User: The target is restriction endonuclease subunit S from Thiolapillus sp.

Target sequence: MEGKQPEGMTEEIAALFPDRLVDSELGMIPEGWEYKALGDMINIFDSKRIPLSRSQRKARQGKYPYYGATSIMDYVDDYIFDGVYVLIGEDGSVKKPDGTPFLQYVSGKIWVNNHAHVIQGKRLVTSEYIYLFLSRFNIGPFITGAVQPKLNQGNLKLIPIISPDDK

Starting minibinder sequence: MEEEKKFDKQFIKIMIKELIELIEELIKLKKKKKAGKLTKEDIKNIKTKIAIAYFLFRQYSDKDPSFSKLMKKLFKIMIKLLKKL

Here is the predicted structure of the unmutated complex.
């Protein structure tokens, strides 16, 4: 177990990782890697979100999904975003019993209200990586409000995301 | 549980999508090398992306042997392509 390379791994891939994991404040990580603030690794599109009332949606029914904090709430006649995005619940239902966030991996032409953050990965970090990482991450320490729990944009940006050394 | 299976299924789907996109990028970088335009930055960036994907794969591989077998094949293809850069 100690010093054993994972099966199917070549020396080239192994050279990208240390031979061992080391303990950190947020769990086991490869030696030489570090946590960076999520805000530095994503673009946030929250300012483009537009909430629509139920009556507004009834007047504008169509084929494009209208997303809320955890799910599609309706279908509307227009879209705000066209591409691949990760949606993260901001208020209402913000974390699951295991501490992980409500996440939606969405693509195509969509509308998003003001109850989910809208993000994409940038630079070396893909939106797929962001989704996969956050799906396993305990966001409990980043939630505010005892009565109305919220993952606000400021705390979202502070979530540590693991990154290889920038060598 | 049914919800847990759906989550694992979506995670697998997105991981496969990520790995396929990395393979496509490696193919583009091979063409860039033939054109004499491949940079050290290009190589560093793709190695970093592959390392991140592999780290995520390792976190999941212990939970699904069938997924682990498929992912190992995809990483093997990526390694072969990376060696040609």

Advisor: All structures and changes in binding here come from prediction, not measurement.

User: What do binder mutations Glu2Asn and Glu18Phe do?

Advisor: Glu2, in a loop, has no lasting target contact, while Glu18, in helix 1, hydrogen-bonds to target Thr126 and lies against Glu128. The pair is predicted to boost binding and becomes the baseline. Asn2 stays free, and Phe18 meets target Glu128, Tyr129 and Leu132. The gain probably comes from replacing charge repulsion with nonpolar packing, though neither mutation is tested alone.

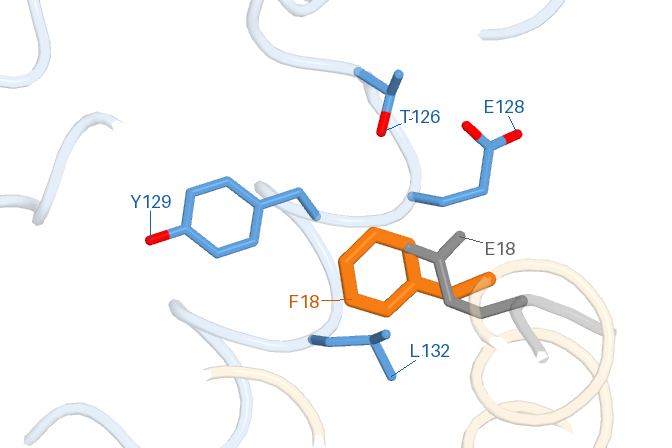
Glu18Phe is shown with the old side chain gray, the new one orange, and target Thr126, Glu128, Tyr129 and Leu132 blue. Each close-up shows one of several predicted models, with close polar atoms joined by dashes; some don't hold up in repeat predictions, and the text doesn't count them.

User: What about Arg58Thr with Lys76Arg?

Advisor: Arg58, in helix 2, touches target Gln5 and hydrogen-bonds to the Gly3 backbone; Lys76, in helix 3, has no regular partner. Predicted binding hardly changes, so the baseline stays. Thr58 loses those contacts and Arg76 only grazes target Met9, suggesting that Arg58 contributes little.

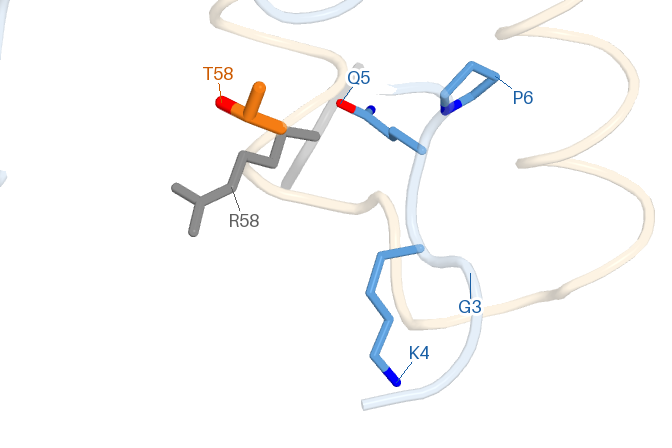
Arg58Thr appears beside target Gly3 through Pro6.

User: And Lys17Ile?

Advisor: Lys17, in helix 1, rests against target Glu128. The calculation favors this mutation, and it joins the baseline. Ile17 touches the same residue, so the contacts do not explain the gain.

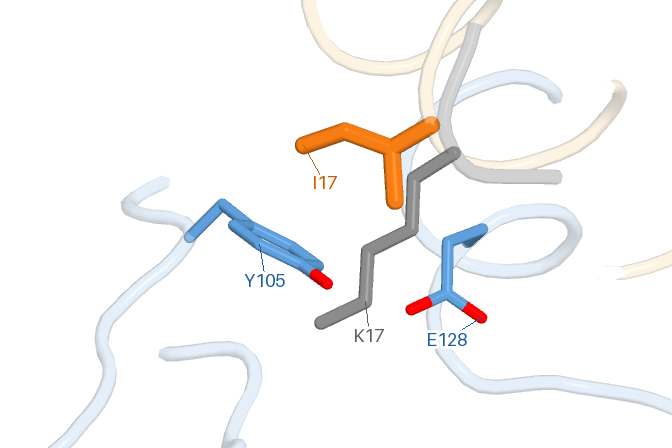
Lys17Ile is drawn with target Tyr105 and Glu128.

User: How do Lys49Arg and Lys72Tyr fare?

Advisor: Lys49, in helix 2, leans on target Leu124; Lys72, in helix 3, brushes target Glu7 and Met9. The step is predicted to impair binding and is dropped. Tyr72 spreads across target Lys4, Gln5, Pro6 and Met9, hydrogen-bonding to the Gln5 backbone, while Arg49 only skims Leu124 and Thr126. Looser packing on Leu124 may outweigh the added contacts.

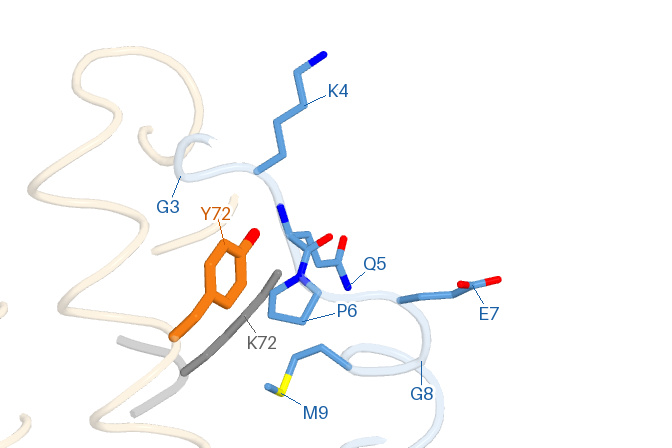
Lys72Tyr is shown with target Gly3 through Met9.

User: What happens with Lys76Ile and Ile79Val?

Advisor: Lys76 is unengaged, and Ile79, also in helix 3, contacts target Glu12, Ile13 and Leu16. The model sees little difference, and neither is kept. Ile76 reaches target Met9, while the smaller Val79 touches Met9 and Ile13, so gains and losses may cancel.

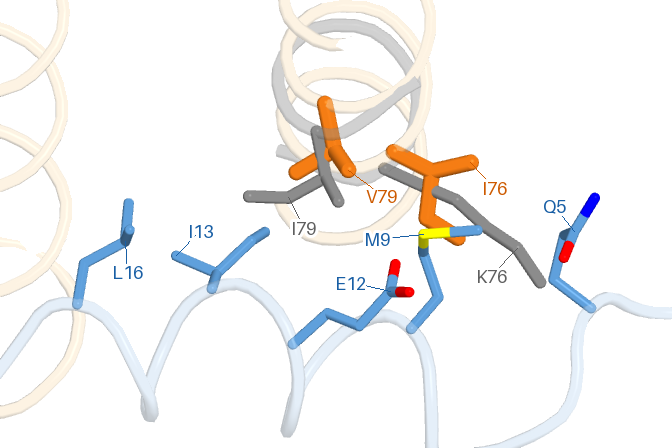
Lys76Ile and Ile79Val appear with target Met9, Glu12, Ile13 and Leu16.

User: What does Met15His do?

Advisor: Met15, in helix 1, sits against target Leu132. This variant is less likely to bind, by the model, so methionine stays. His15 still touches that leucine, but its rigid, polar ring probably suits the greasy surface less well.

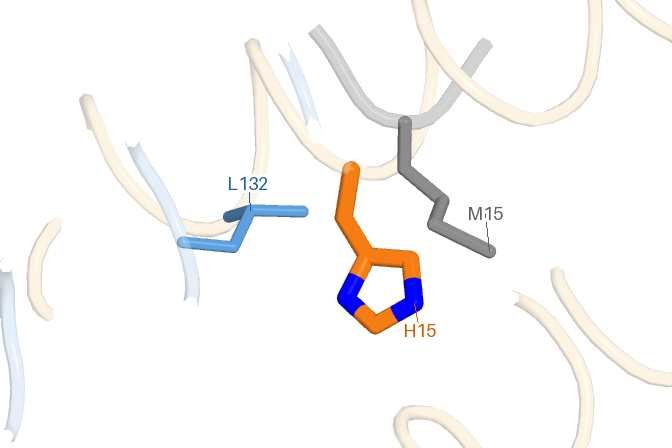
Met15His is drawn beside target Leu132.

User: How about Asn45Glu with Arg58Leu?

Advisor: Both lie in helix 2, where Asn45 meets target Leu124 and Arg58 now touches target Phe17. Computed binding is about level, leaving the baseline in place. Glu45 keeps its leucine contact and adds a salt bridge to target Arg123, while Leu58 disengages. The bridge may barely repay the cost of pulling its charges from water.

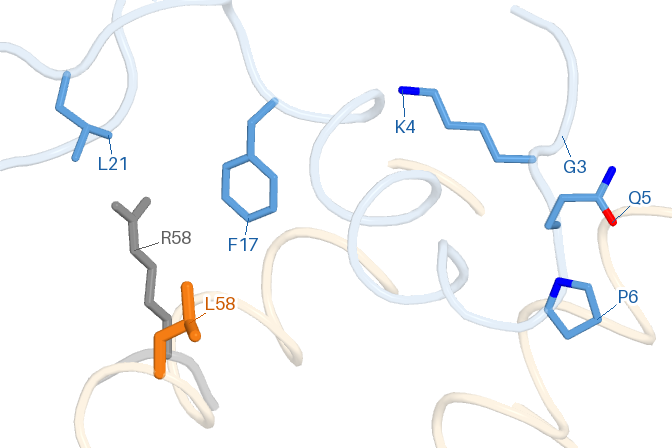
Arg58Leu appears with target Gly3 through Pro6, Phe17 and Leu21.

User: And Ala51Pro?

Advisor: Ala51, in helix 2, lightly contacts target Leu16, Phe17 and Trp33. Proline is predicted to destabilize the complex and is not retained. It fits more closely against Leu16 and Phe17, but it cannot donate a backbone hydrogen bond and likely strains the helix.

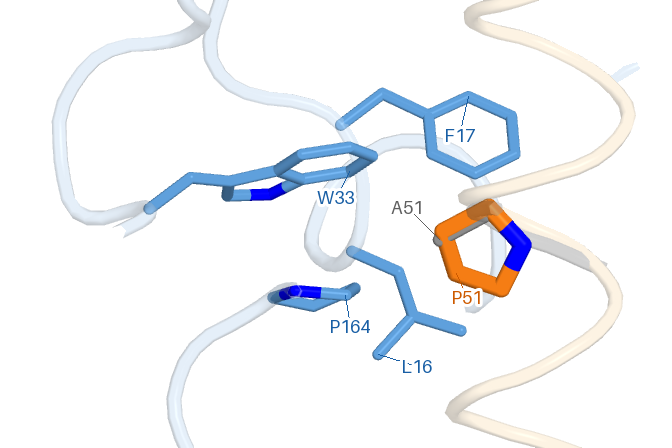
Ala51Pro is shown among target Leu16, Phe17, Trp33 and Pro164.

User: What comes of Ile17His and Ala51Phe?

Advisor: Ile17 lies on target Glu128, and Ala51 has those same light contacts. The calculation disfavors the pair, so the baseline holds. His17 hydrogen-bonds to Glu128 and Phe51 meets target Phe17, Pro30 and Trp33. However, binder Phe18 leaves target Tyr129, and binder Lys83 loses its salt bridge to target Glu12. The bulky ring may nudge the binder out of position, although histidine could share the blame.

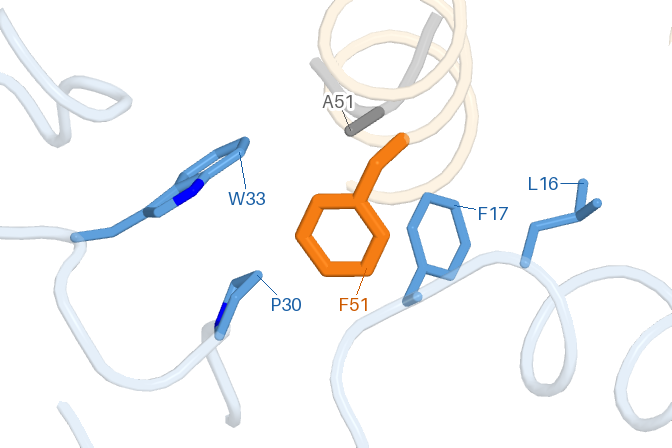
Ala51Phe is drawn with target Leu16, Phe17, Pro30 and Trp33.

User: What about Phe11Asp with Ile14Val?

Advisor: In helix 1, Phe11 contacts target Leu132 and Arg136, and Ile14 sits among target Tyr105, Glu128, Tyr131 and Leu132. Together the mutations are predicted to improve binding, and both are carried forward. Val14 keeps the same partners, while Asp11 just brushes target Tyr131, Leu132 and Ser135. Binder Lys5 gains a salt bridge to target Asp98 and a hydrogen bond to Thr100, despite nearing Lys96. Smaller side chains may let its loop settle against the target.

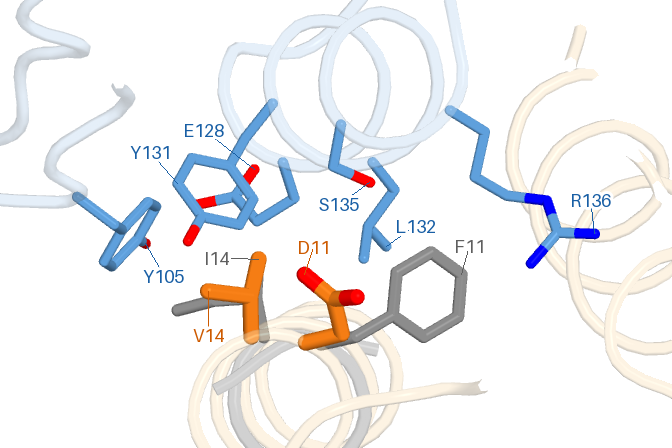
Phe11Asp and Ile14Val appear with target Tyr105, Glu128, Tyr131, Leu132, Ser135 and Arg136.

User: How does Phe75Arg fare?

Advisor: Phe75, in helix 3, covers target Met9 and Ile13. The mutation is predicted to diminish binding and is discarded. Arg75 finds no lasting partner, plausibly because its charge is a poor match for this nonpolar patch.

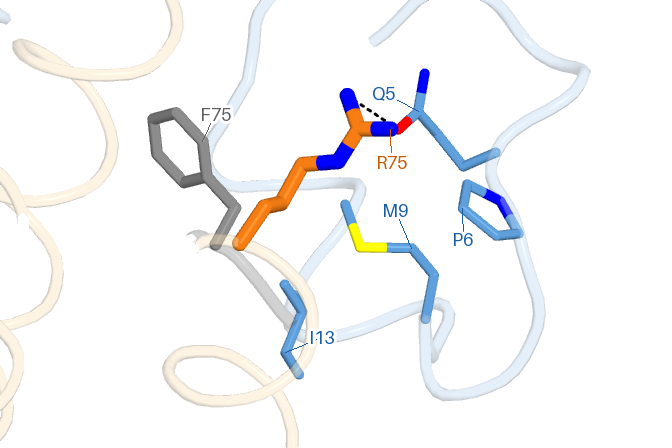
Phe75Arg is shown with target Gln5, Pro6, Met9 and Ile13.

User: And Met15Ile with Glu21Asp?

Advisor: Met15 touches target Leu132, and Glu21, further along helix 1, sits near the like-charged target Glu128. By the model, this design is less likely to bind, and it is set aside. Both relationships persist, while binder Phe55 loses target Phe17. Methionine's flexibility may matter, as Met15His also suggests, but the contacts leave the cause unclear.

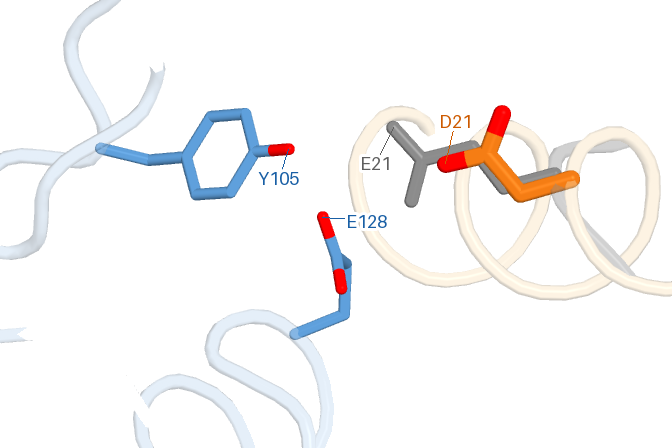
Glu21Asp is drawn with target Tyr105 and Glu128.

User: What does Lys76Asp do?

Advisor: Lys76 now grazes target Met9. Reversing its charge leaves predicted binding much the same, so the baseline stands. Asp76 touches target Pro6 instead. Given the arginine and isoleucine results, this position seems tolerant.

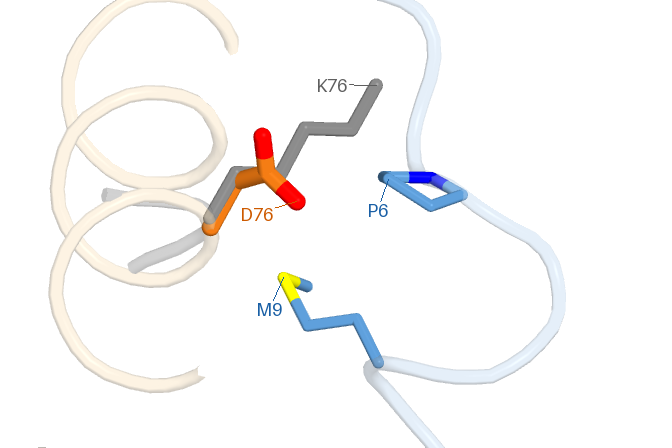
Lys76Asp appears beside target Pro6 and Met9.

User: What happens with Met1Asn and Leu56Arg?

Advisor: Met1, in the opening loop, contacts target Phe133 and Arg136; Leu56, in helix 2, nestles against target Tyr129 and Leu132. The step is predicted to impair binding severely and is rejected. The model cannot place this binder reliably, so its contacts are unknown. Forcing a charge into a hydrophobic patch is a likely cause, though losing Met1 may contribute.

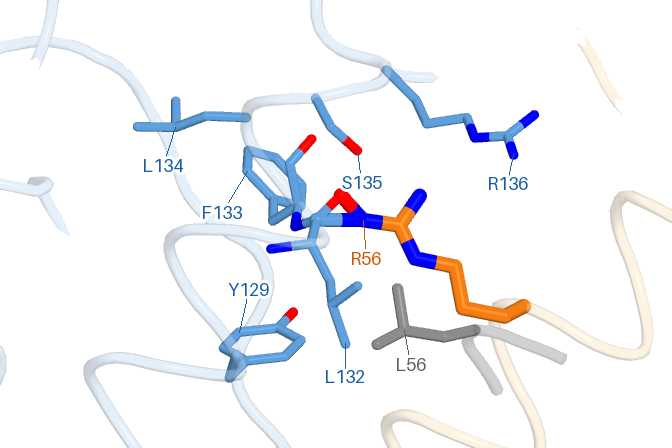
Leu56Arg is shown with target Tyr129 and Leu132 through Arg136.

User: How about Lys49Glu with Leu56Ala?

Advisor: Lys49 rests on target Leu124, and Leu56 on Tyr129 and Leu132. This pair is strongly disfavored by the calculation, and neither is kept. Ala56 retains both partners, Glu49 scarcely reaches Leu124, and binder Lys5 loses its bonds to target Asp98 and Thr100. Alanine probably underfills the site, but its effect cannot be separated from that of Glu49.

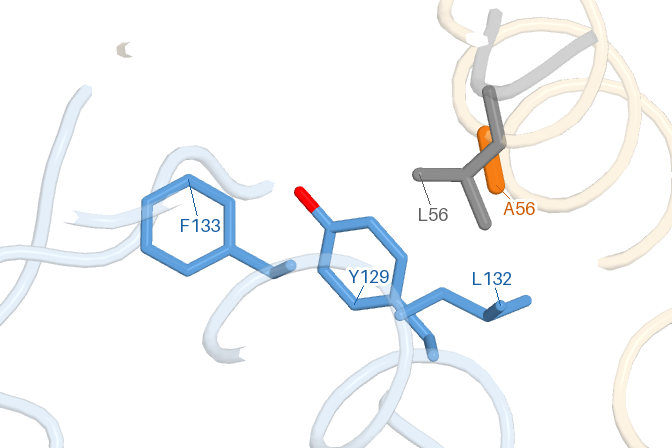
Leu56Ala is drawn with target Tyr129, Leu132 and Phe133.

User: And Ile52Met with Ile79Met?

Advisor: Ile52, in helix 2, touches target Tyr129 and Pro164, while Ile79 meets target Glu12 and Ile13. The pair is predicted to stabilize the complex and enters the baseline. Both keep their partners, with Met52 adding target Trp33, Leu124 and Val125, and Met79 adding Leu16. Longer, flexible chains seem to reach more hydrophobic surface, though their separate contributions are unknown.

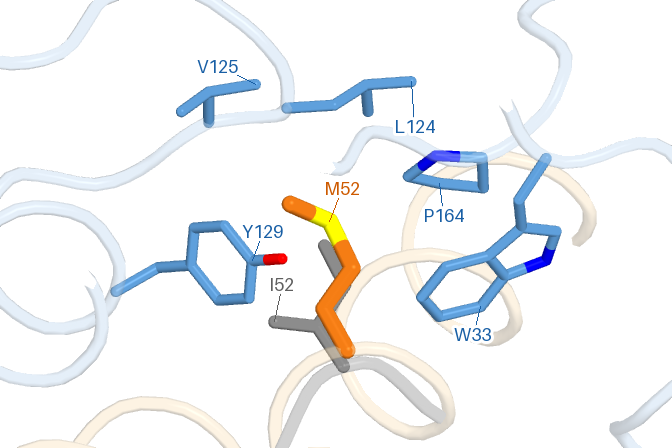
Ile52Met appears among target Trp33, Leu124, Val125, Tyr129 and Pro164.

User: What does Gln10Glu do?

Advisor: Gln10, in helix 1, skims target Tyr105 and Tyr131. The calculation shows no real preference, so glutamine stays. Glu10 only brushes Tyr131, suggesting a peripheral position.

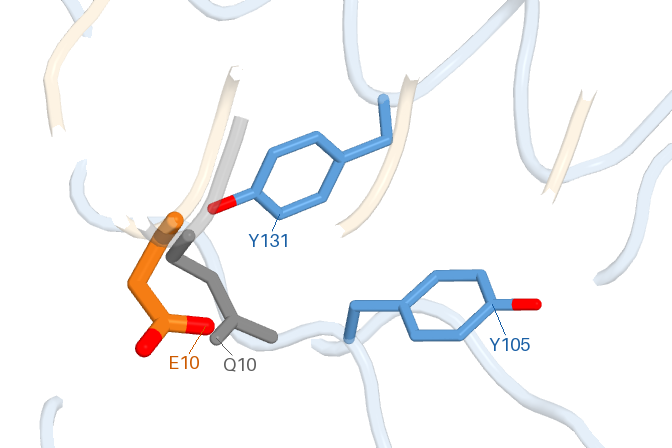
Gln10Glu is shown beside target Tyr105 and Tyr131.

User: How do Glu3Gln and Leu56Met fare?

Advisor: Loop residue Glu3 makes a backbone hydrogen bond with target Arg136, and Leu56 contacts target Tyr129 and Leu132. Predicted binding is essentially unchanged, and the baseline remains. Gln3 keeps the bond, and Met56 keeps both partners while adding target Phe133. A nonpolar chain of similar size apparently serves as well as leucine.

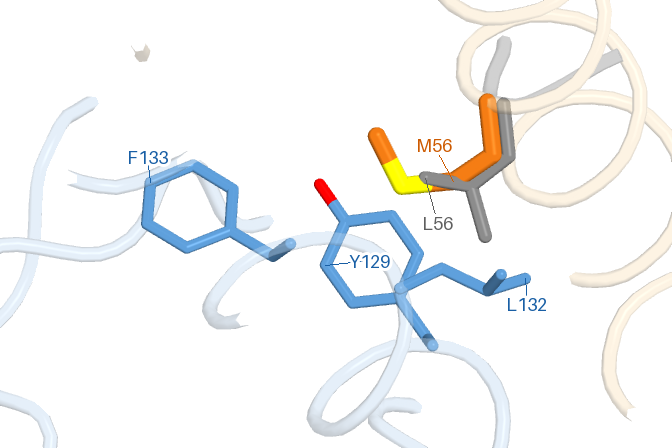
Leu56Met is drawn with target Tyr129, Leu132 and Phe133.

User: Which design comes out best?

Advisor: It carries Glu2Asn, Phe11Asp, Ile14Val, Lys17Ile, Glu18Phe, Ile52Met and Ile79Met. By the model, it is far more likely to bind than the starting design, and its interface is predicted with confidence.

Its sequence: MNEEKKFDKQDIKVMIIFLIELIEELIKLKKKKKAGKLTKEDIKNIKTKIAMAYFLFRQYSDKDPSFSKLMKKLFKIMMKLLKKL

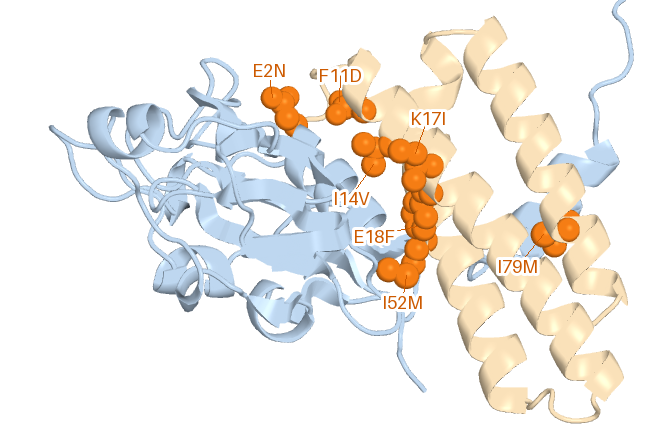
The final complex shows the target in pale blue and the binder in pale orange, with mutated side chains as orange spheres.

User: What does this target want from a binder?

Advisor: The predictions favor a broad hydrophobic face. In helix 1, Val14, Met15, Ile17 and Phe18 cover the target surface around Tyr105, Glu128, Tyr129 and Leu132. In helix 2, flexible Met52 reaches between target Trp33, Leu124 and Tyr129, aromatic Tyr54 and Phe55 surround target Phe17, and position 56 takes leucine or methionine. In helix 3, Phe75 and Met79 cover target Ile13. Binder Lys5 and Lys83 add salt bridges to target Asp98 and Glu12, though neither is tested directly.

The predictions argue against arginine at binder position 75, histidine at 15 and proline at 51. Paired mutations suggest also avoiding a charged or tiny residue at 56, bulk at 51 and an acid at 18, and keeping Lys49. Positions 10, 58 and 76 appear forgiving, and extra contacts alone do not guarantee better predicted binding.